Mutating a minibinder against an Ap4A hydrolase

The target is a HIT family diadenosine tetraphosphate (Ap4A) hydrolase from Actinomycetes. The binding site spans its N-terminal loop, a pair of strands with nearby loops, and parts of two helices.

Target sequence: MSGCGLCPDGGATPAELAGPALDADGWLAGVLRGYEVPGWFAVFPPRHVESVDALSDGEADELGGALRRLTAAVRSATSCEKVYAVSFGERLPHFHVLIMAVPADLPAELRGAALIGGKDRLNDPAAACDVAQQVAERLRRP

Starting binder, 72 residues: GNSMRYREYDDEVFVIFNDYNEPPPSAAFVRLTKKEFKILLKELKKTKYYKNIEKMTKKEFQELVKKVRKLS

A model of the two together, with the target as the first chain:
Amino acid sequence: MSGCGLCPDGGATPAELAGPALDADGWLAGVLRGYEVPGWFAVFPPRHVESVDALSDGEADELGGALRRLTAAVRSATSCEKVYAVSFGERLPHFHVLIMAVPADLPAELRGAALIGGKDRLNDPAAACDVAQQVAERLRRP
Amino acid sequence: GNSMRYREYDDEVFVIFNDYNEPPPSAAFVRLTKKEFKILLKELKKTKYYKNIEKMTKKEFQELVKKVRKLS
């Protein structure tokens, strides 16, 4: 879809990703520009849909596996305490789930719903890139 | 080695190319019509990567897609 920064076009990396596109069991995953925090990833279908209820039956069947596979890779790469999964879609209407690794030492005021508002405080593009590389290796298909 | 696979949604084909040979591992996703997918398979057979897709790079795959779209 024209003007969508998460839509793949001709095999090019979606414009909203700050690094490579990854294959999470048929869904795209990657680090979002402006959300370059270690262990944060968007995961989304390649087809432009704007809500979870607009997924086809096949896409809906894949959602749980994509989330599970990416979350396991993120947990392994970061040794985080837990992983949040949220979907807003306000800036980027293309349906996506933001996967956010939560380290054990995350300040209490950033836990829960407050976490995404701490993105500028937690910003570390180099570390986010390093984690993304480790996640990419863990998503490697045999 | 590198790989190519596909999934169909309605009348479209989503092709997924994984490049494991250049760090970091990455993927290219491309949305094709069924006609474009048939052309892709034909054009792939003309490349040196016929029977050896695991050595095709993501960049070479992307150039093949561009050629397919010009032919369709």

The binder presents a three-stranded sheet, a loop and its second helix to this site. All structures and changes in binding here come from a model's predictions, and none is measured.

Once Arg7Ser is introduced, the binder is predicted to bind more weakly. Arg7, on the first strand, forms a salt bridge with target Glu62 and a hydrogen bond to the backbone of target Asp25. Serine keeps neither, presumably lacking the reach and charge this acidic patch favors.

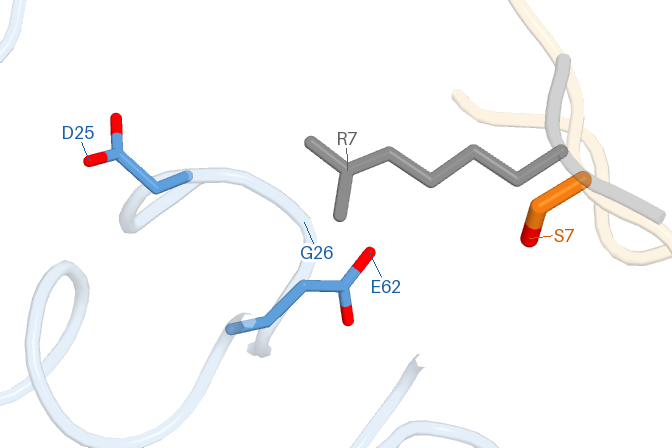
Arg7Ser near target Asp25 and Glu62, with the old side chain gray, the new one orange and target residues blue. Dashes in these pictures mark polar contacts in a single prediction; some don't hold up in repeat predictions, and the text doesn't count them.

For the Phe29Tyr variant, we'd expect far weaker binding than the starting design's. Phe29, on the third strand, fills a pocket lined by target Pro8, Asp23, Gly26, Trp27, Leu28 and Pro46. Tyrosine adds hydrogen bonds to Asp23 and the pocket's backbone but loses some packing. Those bonds may not repay the cost of burying a hydroxyl.

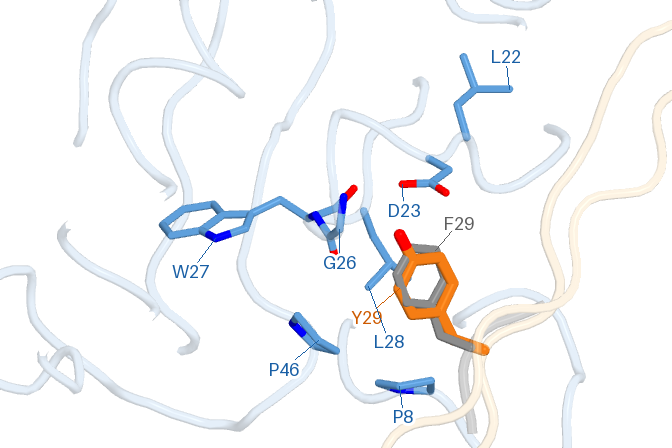
Phe29Tyr with target Pro8, Asp23, Leu28 and Pro46.

For this binder, Ala28Arg+Val65Ile is predicted to be about neutral. Arg28 still rests against target Gly11 and adds a hydrogen bond to its backbone, while Ile65 loses valine's faint touch on target Gly10. Binder Tyr20 also loses hydrogen bonds, so gains and losses may cancel. We keep the starting design.

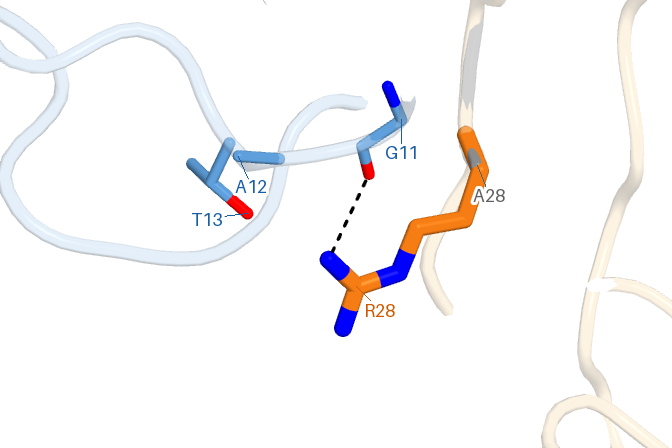
Ala28Arg beside target Gly11, Ala12 and Thr13.

The complex with the Arg69Lys variant is modelled as about as tight as the starting one. Arg69, on the second helix, pairs with target Asp9, whereas lysine finds no steady partner. That salt bridge seems to contribute little, and the mutation is not kept.

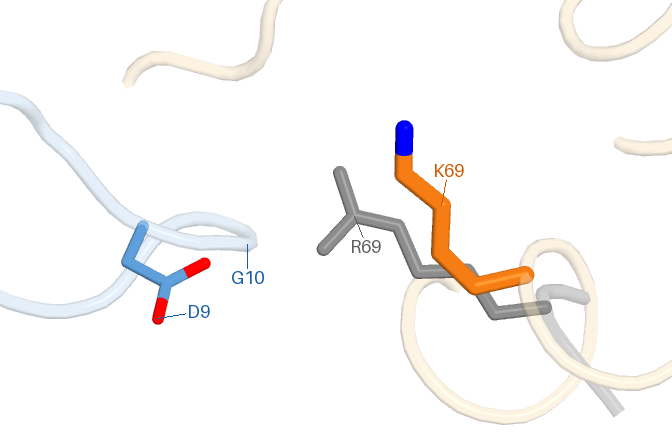
Arg69Lys near target Asp9 and Gly10.

With Ala27Gly in place, predicted binding becomes much weaker. Both residues make the same backbone hydrogen bond to target Ala21, so the local contacts don't explain it. Glycine's flexibility may loosen the third strand.

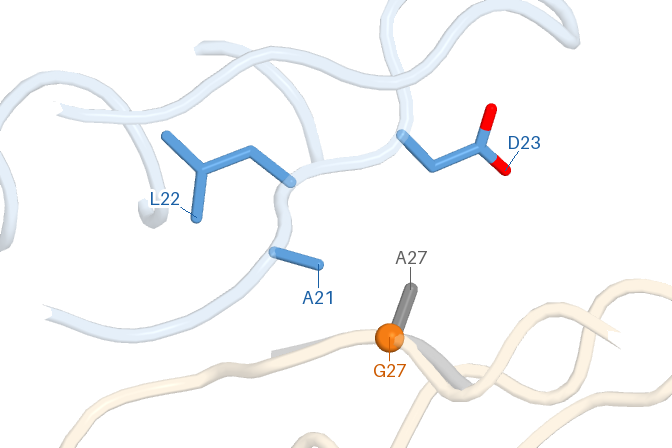
Ala27Gly beside target Ala21, Leu22 and Asp23.

For Tyr9Ile, we'd expect stronger binding, and it becomes the best design so far. Tyr9, on the first strand, lies against target Glu59 and hydrogen bonds to target Glu62. Isoleucine gives up that bond but contacts both Glu59 and target Arg47, while binder Arg7 gains a hydrogen bond to the backbone of target Gly26. A compact, strand-favoring side chain may seat the sheet better.

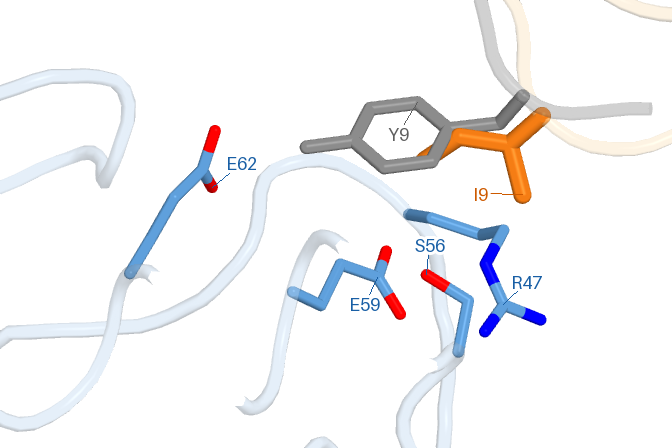
Tyr9Ile among target Arg47, Ser56, Glu59 and Glu62.

On this new background, Ile16Phe+Ala28Gly is predicted to hinder binding badly. Ile16, on the second strand, covers target Asp23 and Gly26. Phenylalanine also reaches target Leu28 and Pro46, while binder Phe29 loses several contacts, suggesting that the two rings compete. But Gly28 also withdraws from target Gly11, so either mutation could be responsible.

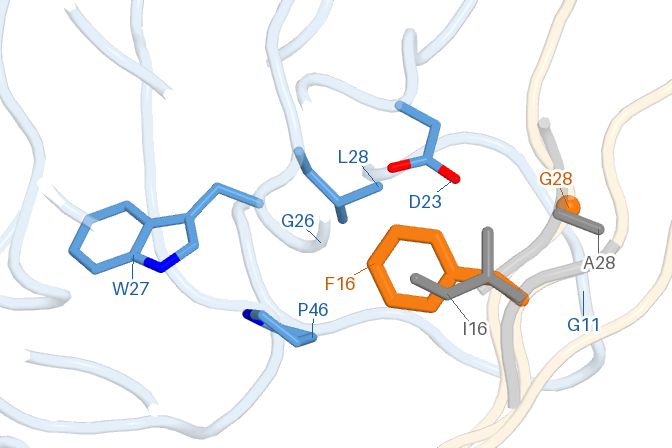
Ile16Phe+Ala28Gly with target Gly11, Asp23, Leu28 and Pro46.

The Phe29Ile complex is computed to be less tight than that of the best design so far. Isoleucine keeps the backbone hydrogen bond to target Gly11, but within the pocket it touches only target Pro8 and Leu28. Being hydrophobic is apparently not enough without the ring's size and shape.

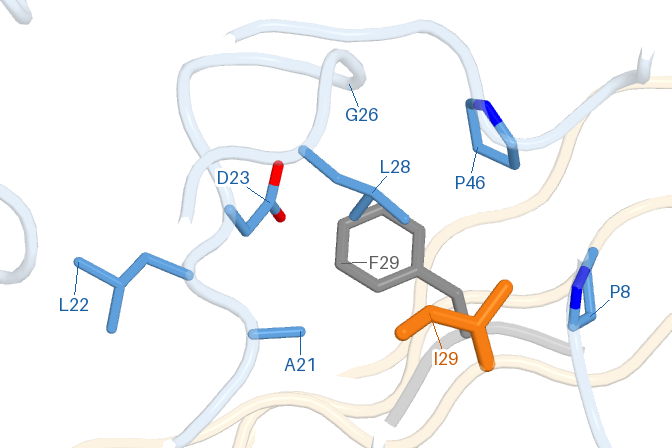
Phe29Ile with target Pro8, Leu22, Leu28 and Pro46.

Once Arg5His+Ala27Leu is introduced, predicted binding falls sharply, and the model cannot place the binder reliably. Histidine is poorly suited to replace Arg5's salt bridge with target Asp23, and leucine adds bulk where the binder's backbone meets target Ala21. We cannot tell which matters more.

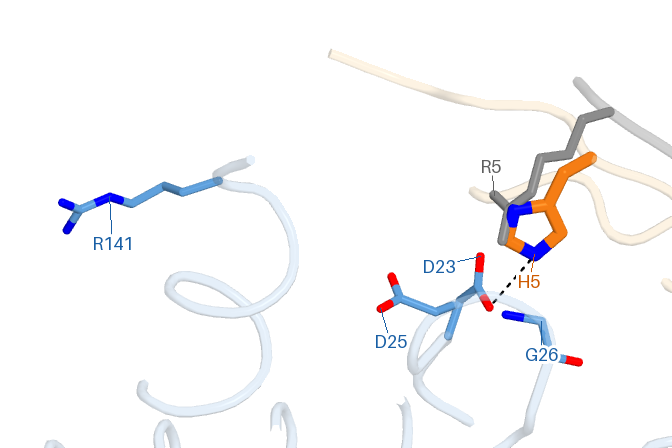
Arg5His near target Asp23, Asp25 and Arg141.

For Ala27Val+Phe29Tyr, we'd expect binding far below that of the best design so far. Again there is no trustworthy arrangement from which to read contacts. Tyr29 was already costly alone, so this step says little about valine.

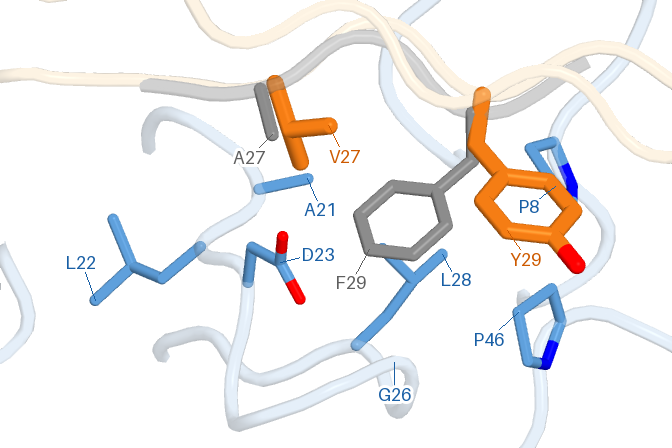
Ala27Val+Phe29Tyr with target Ala21, Asp23 and Leu28.

For this binder, Phe14Leu+Tyr20Asp is predicted to help, and both mutations join Ile9 in the best design so far. In the loop, Tyr20 lay against target Arg140 and Arg141; aspartate instead forms a salt bridge with Arg140, which binder Asn18 now also hydrogen bonds. On the second strand, Leu14 keeps phenylalanine's contact with target Pro46 but not Arg47, and binder Ile9 loses its contacts. The new charge pair is a plausible source of the gain, though neither mutation is tested alone.

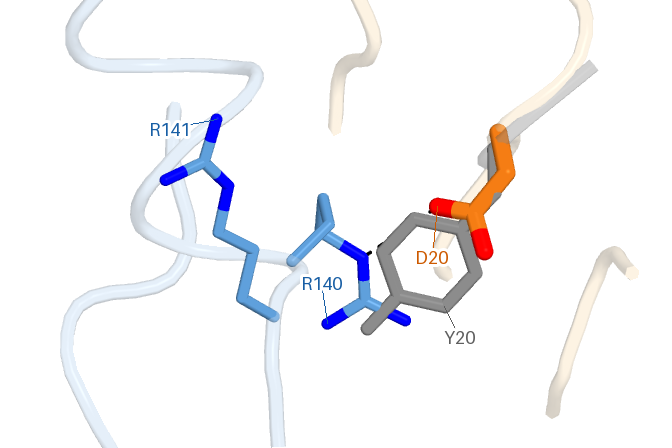
Tyr20Asp beside target Arg140 and Arg141.

The complex with Lys58Glu added is predicted to be weaker. Lys58, on the second helix, only grazes target Thr13, and glutamate makes no lasting contact. So small a change hardly explains the result, though a negative charge may be unwelcome near this acidic target.

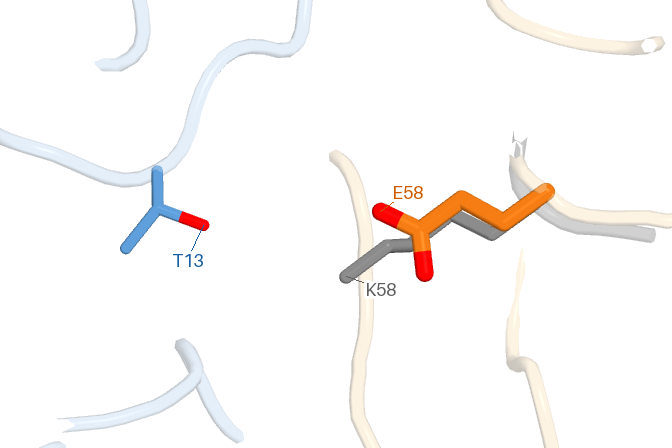
Lys58Glu near target Thr13.

With Phe29Tyr+Arg31Gln, the modelled binder becomes much weaker. Tyr29 again hydrogen bonds to target Asp23, and binder Ile16 loses its contact there. On the same strand, Gln31 retains arginine's contact with target Arg47 but not Pro46. The tyrosine could account for the drop by itself.

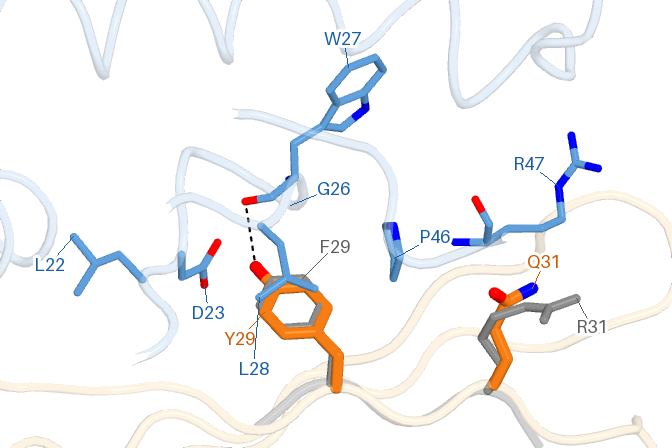
Phe29Tyr+Arg31Gln with target Asp23, Pro46 and Arg47.

For Lys58Glu+Gln62Glu, we'd expect much weaker binding than for the best design so far. Binder Gln62, on the second helix, donates a hydrogen bond to the backbone of target Gly11. Glutamate cannot donate that bond and scarcely reaches Gly11. The drop exceeds that for Lys58Glu alone, suggesting that the amide matters or that the second negative charge adds a penalty.

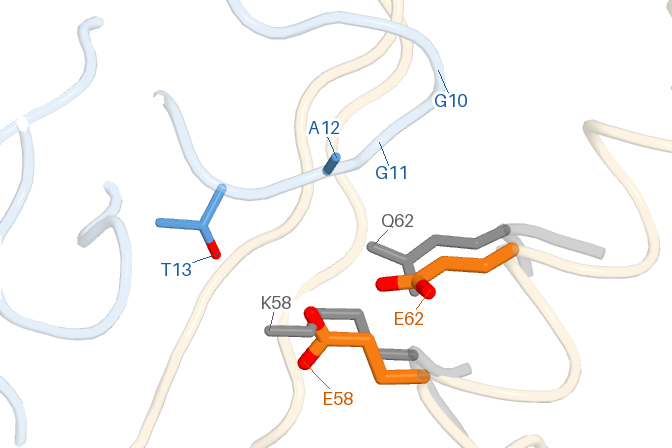
Lys58Glu+Gln62Glu beside target Gly10, Gly11 and Thr13.

For this binder, Ile16Arg+Pro24Thr is computed to hinder binding. Arg16 forms a salt bridge with target Asp23, but binder Arg5 loses its own, so the aspartate merely changes partners. In the loop, Thr24 gains a hydrogen bond to target Gln133 and loses proline's contact with target Ala136. Either trade could be unfavorable.

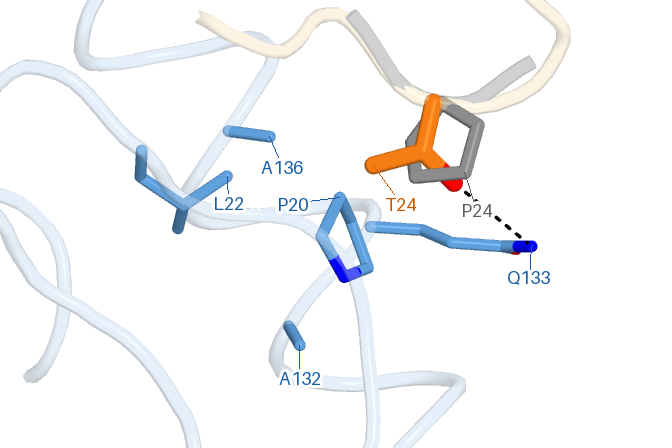
Pro24Thr near target Pro20, Gln133 and Ala136.

The Arg7Asn+Phe29Gly complex is predicted to be far less tight than that of the best design so far. Asn7 reduces the salt bridge with target Glu62 to a hydrogen bond. Gly29 keeps its backbone bond to target Gly11 but leaves the pocket empty. Both losses echo earlier steps at these positions.

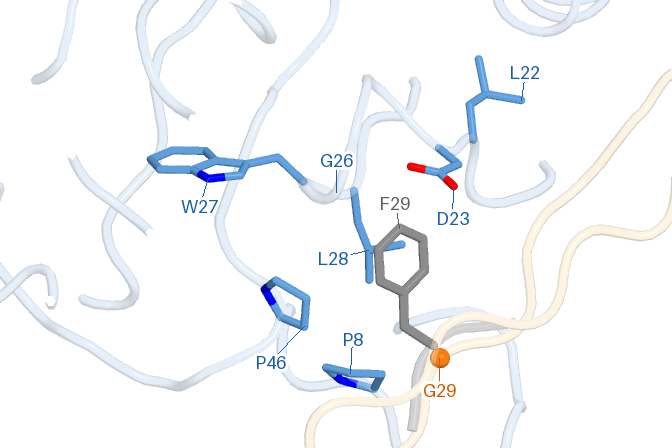
Phe29Gly with target Pro8, Trp27, Leu28 and Pro46.

Once Arg7Asn+Asn18Trp is introduced, expected binding is much weaker. Asn7 again gives up the salt bridge. Asn18, on the second strand, hydrogen bonds to both target Asp23 and Arg140; tryptophan makes neither bond, though it gains contact with target Leu22 and Leu139. Binder Phe29 also loses its backbone bond to target Gly11, hinting that the binder has shifted.

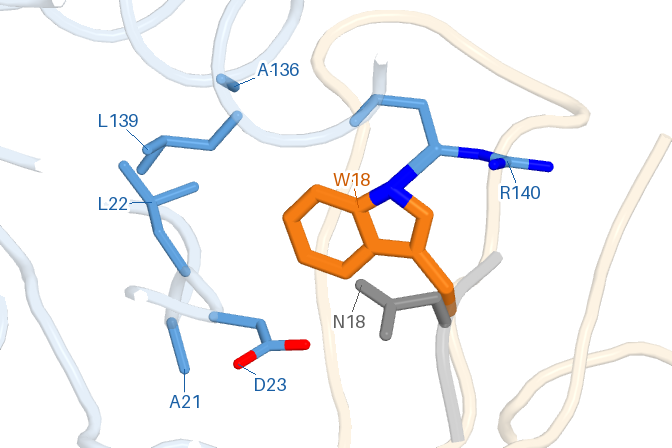
Asn18Trp among target Leu22, Asp23, Leu139 and Arg140.

For Arg31Tyr+Gln62Pro, we'd expect a large loss of binding relative to the best design so far. Tyr31 preserves arginine's contacts with target Pro46 and Arg47. Pro62 loses the hydrogen bond to target Gly11 and may distort the binder's helix, making it the likelier cause, though it is not tested alone.

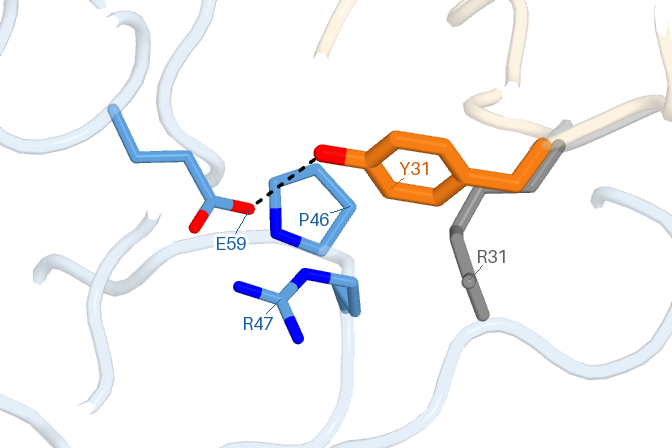
Arg31Tyr near target Pro46, Arg47 and Glu59.

For this binder, Arg5Lys+Phe29Tyr is predicted to hinder binding greatly. Lys5 preserves the salt bridge with target Asp23. Tyr29 once more hydrogen bonds to that aspartate and the pocket's backbone, while binder Ile16 loses contact with Asp23. The hydroxyl is again the natural suspect.

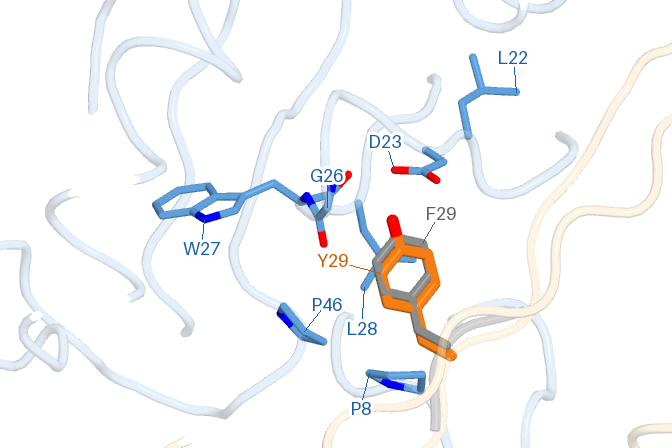
Phe29Tyr with target Asp23, Gly26, Trp27 and Leu28.

The best design overall carries Tyr9Ile+Phe14Leu+Tyr20Asp. It has a confidently modelled interface and is predicted to bind far better than the starting design.

Final binder: GNSMRYREIDDEVLVIFNDDNEPPPSAAFVRLTKKEFKILLKELKKTKYYKNIEKMTKKEFQELVKKVRKLS

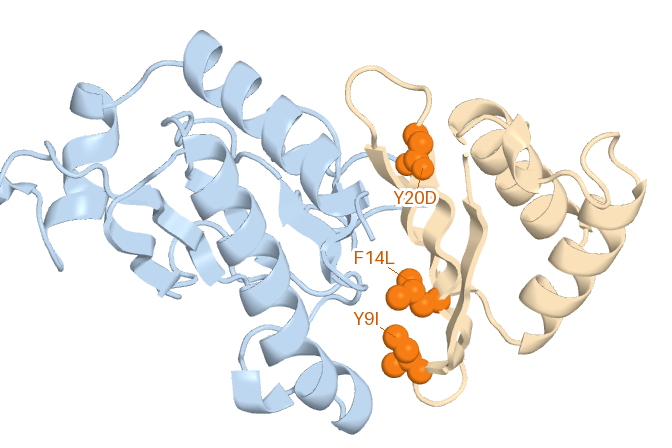
The final complex, with the target pale blue, the binder pale orange and the side chains that differ from the start as orange spheres.

Above all, the predictions favor phenylalanine at binder position 29, filling the pocket around target Pro8, Leu28 and Pro46. Next to it they favor alanine at 27, where the backbone pairs with target Ala21, and arginine at 7, facing target Glu62. Isoleucine is preferred to tyrosine at 9, although it has no steady contact in the final complex.

Evidence from combined mutations supports a polar network, with binder Arg5 and Asn18 on target Asp23, and binder Asn18 and Asp20 on target Arg140. It also favors the aliphatic binder residues Leu14 and Ile16 beside the pocket, and Gln62 as a hydrogen bond donor to target Gly11. Binder position 69, and 28 and 65 changed together, appear more forgiving.

The changes to avoid are a hydroxyl or a smaller side chain at binder position 29, glycine in the third strand, a short neutral residue at 7, and glutamate or proline on the second helix's target-facing side. On this target, extra hydrogen bonds or contacts often fail to improve predicted binding, particularly when they come at a neighbor's expense.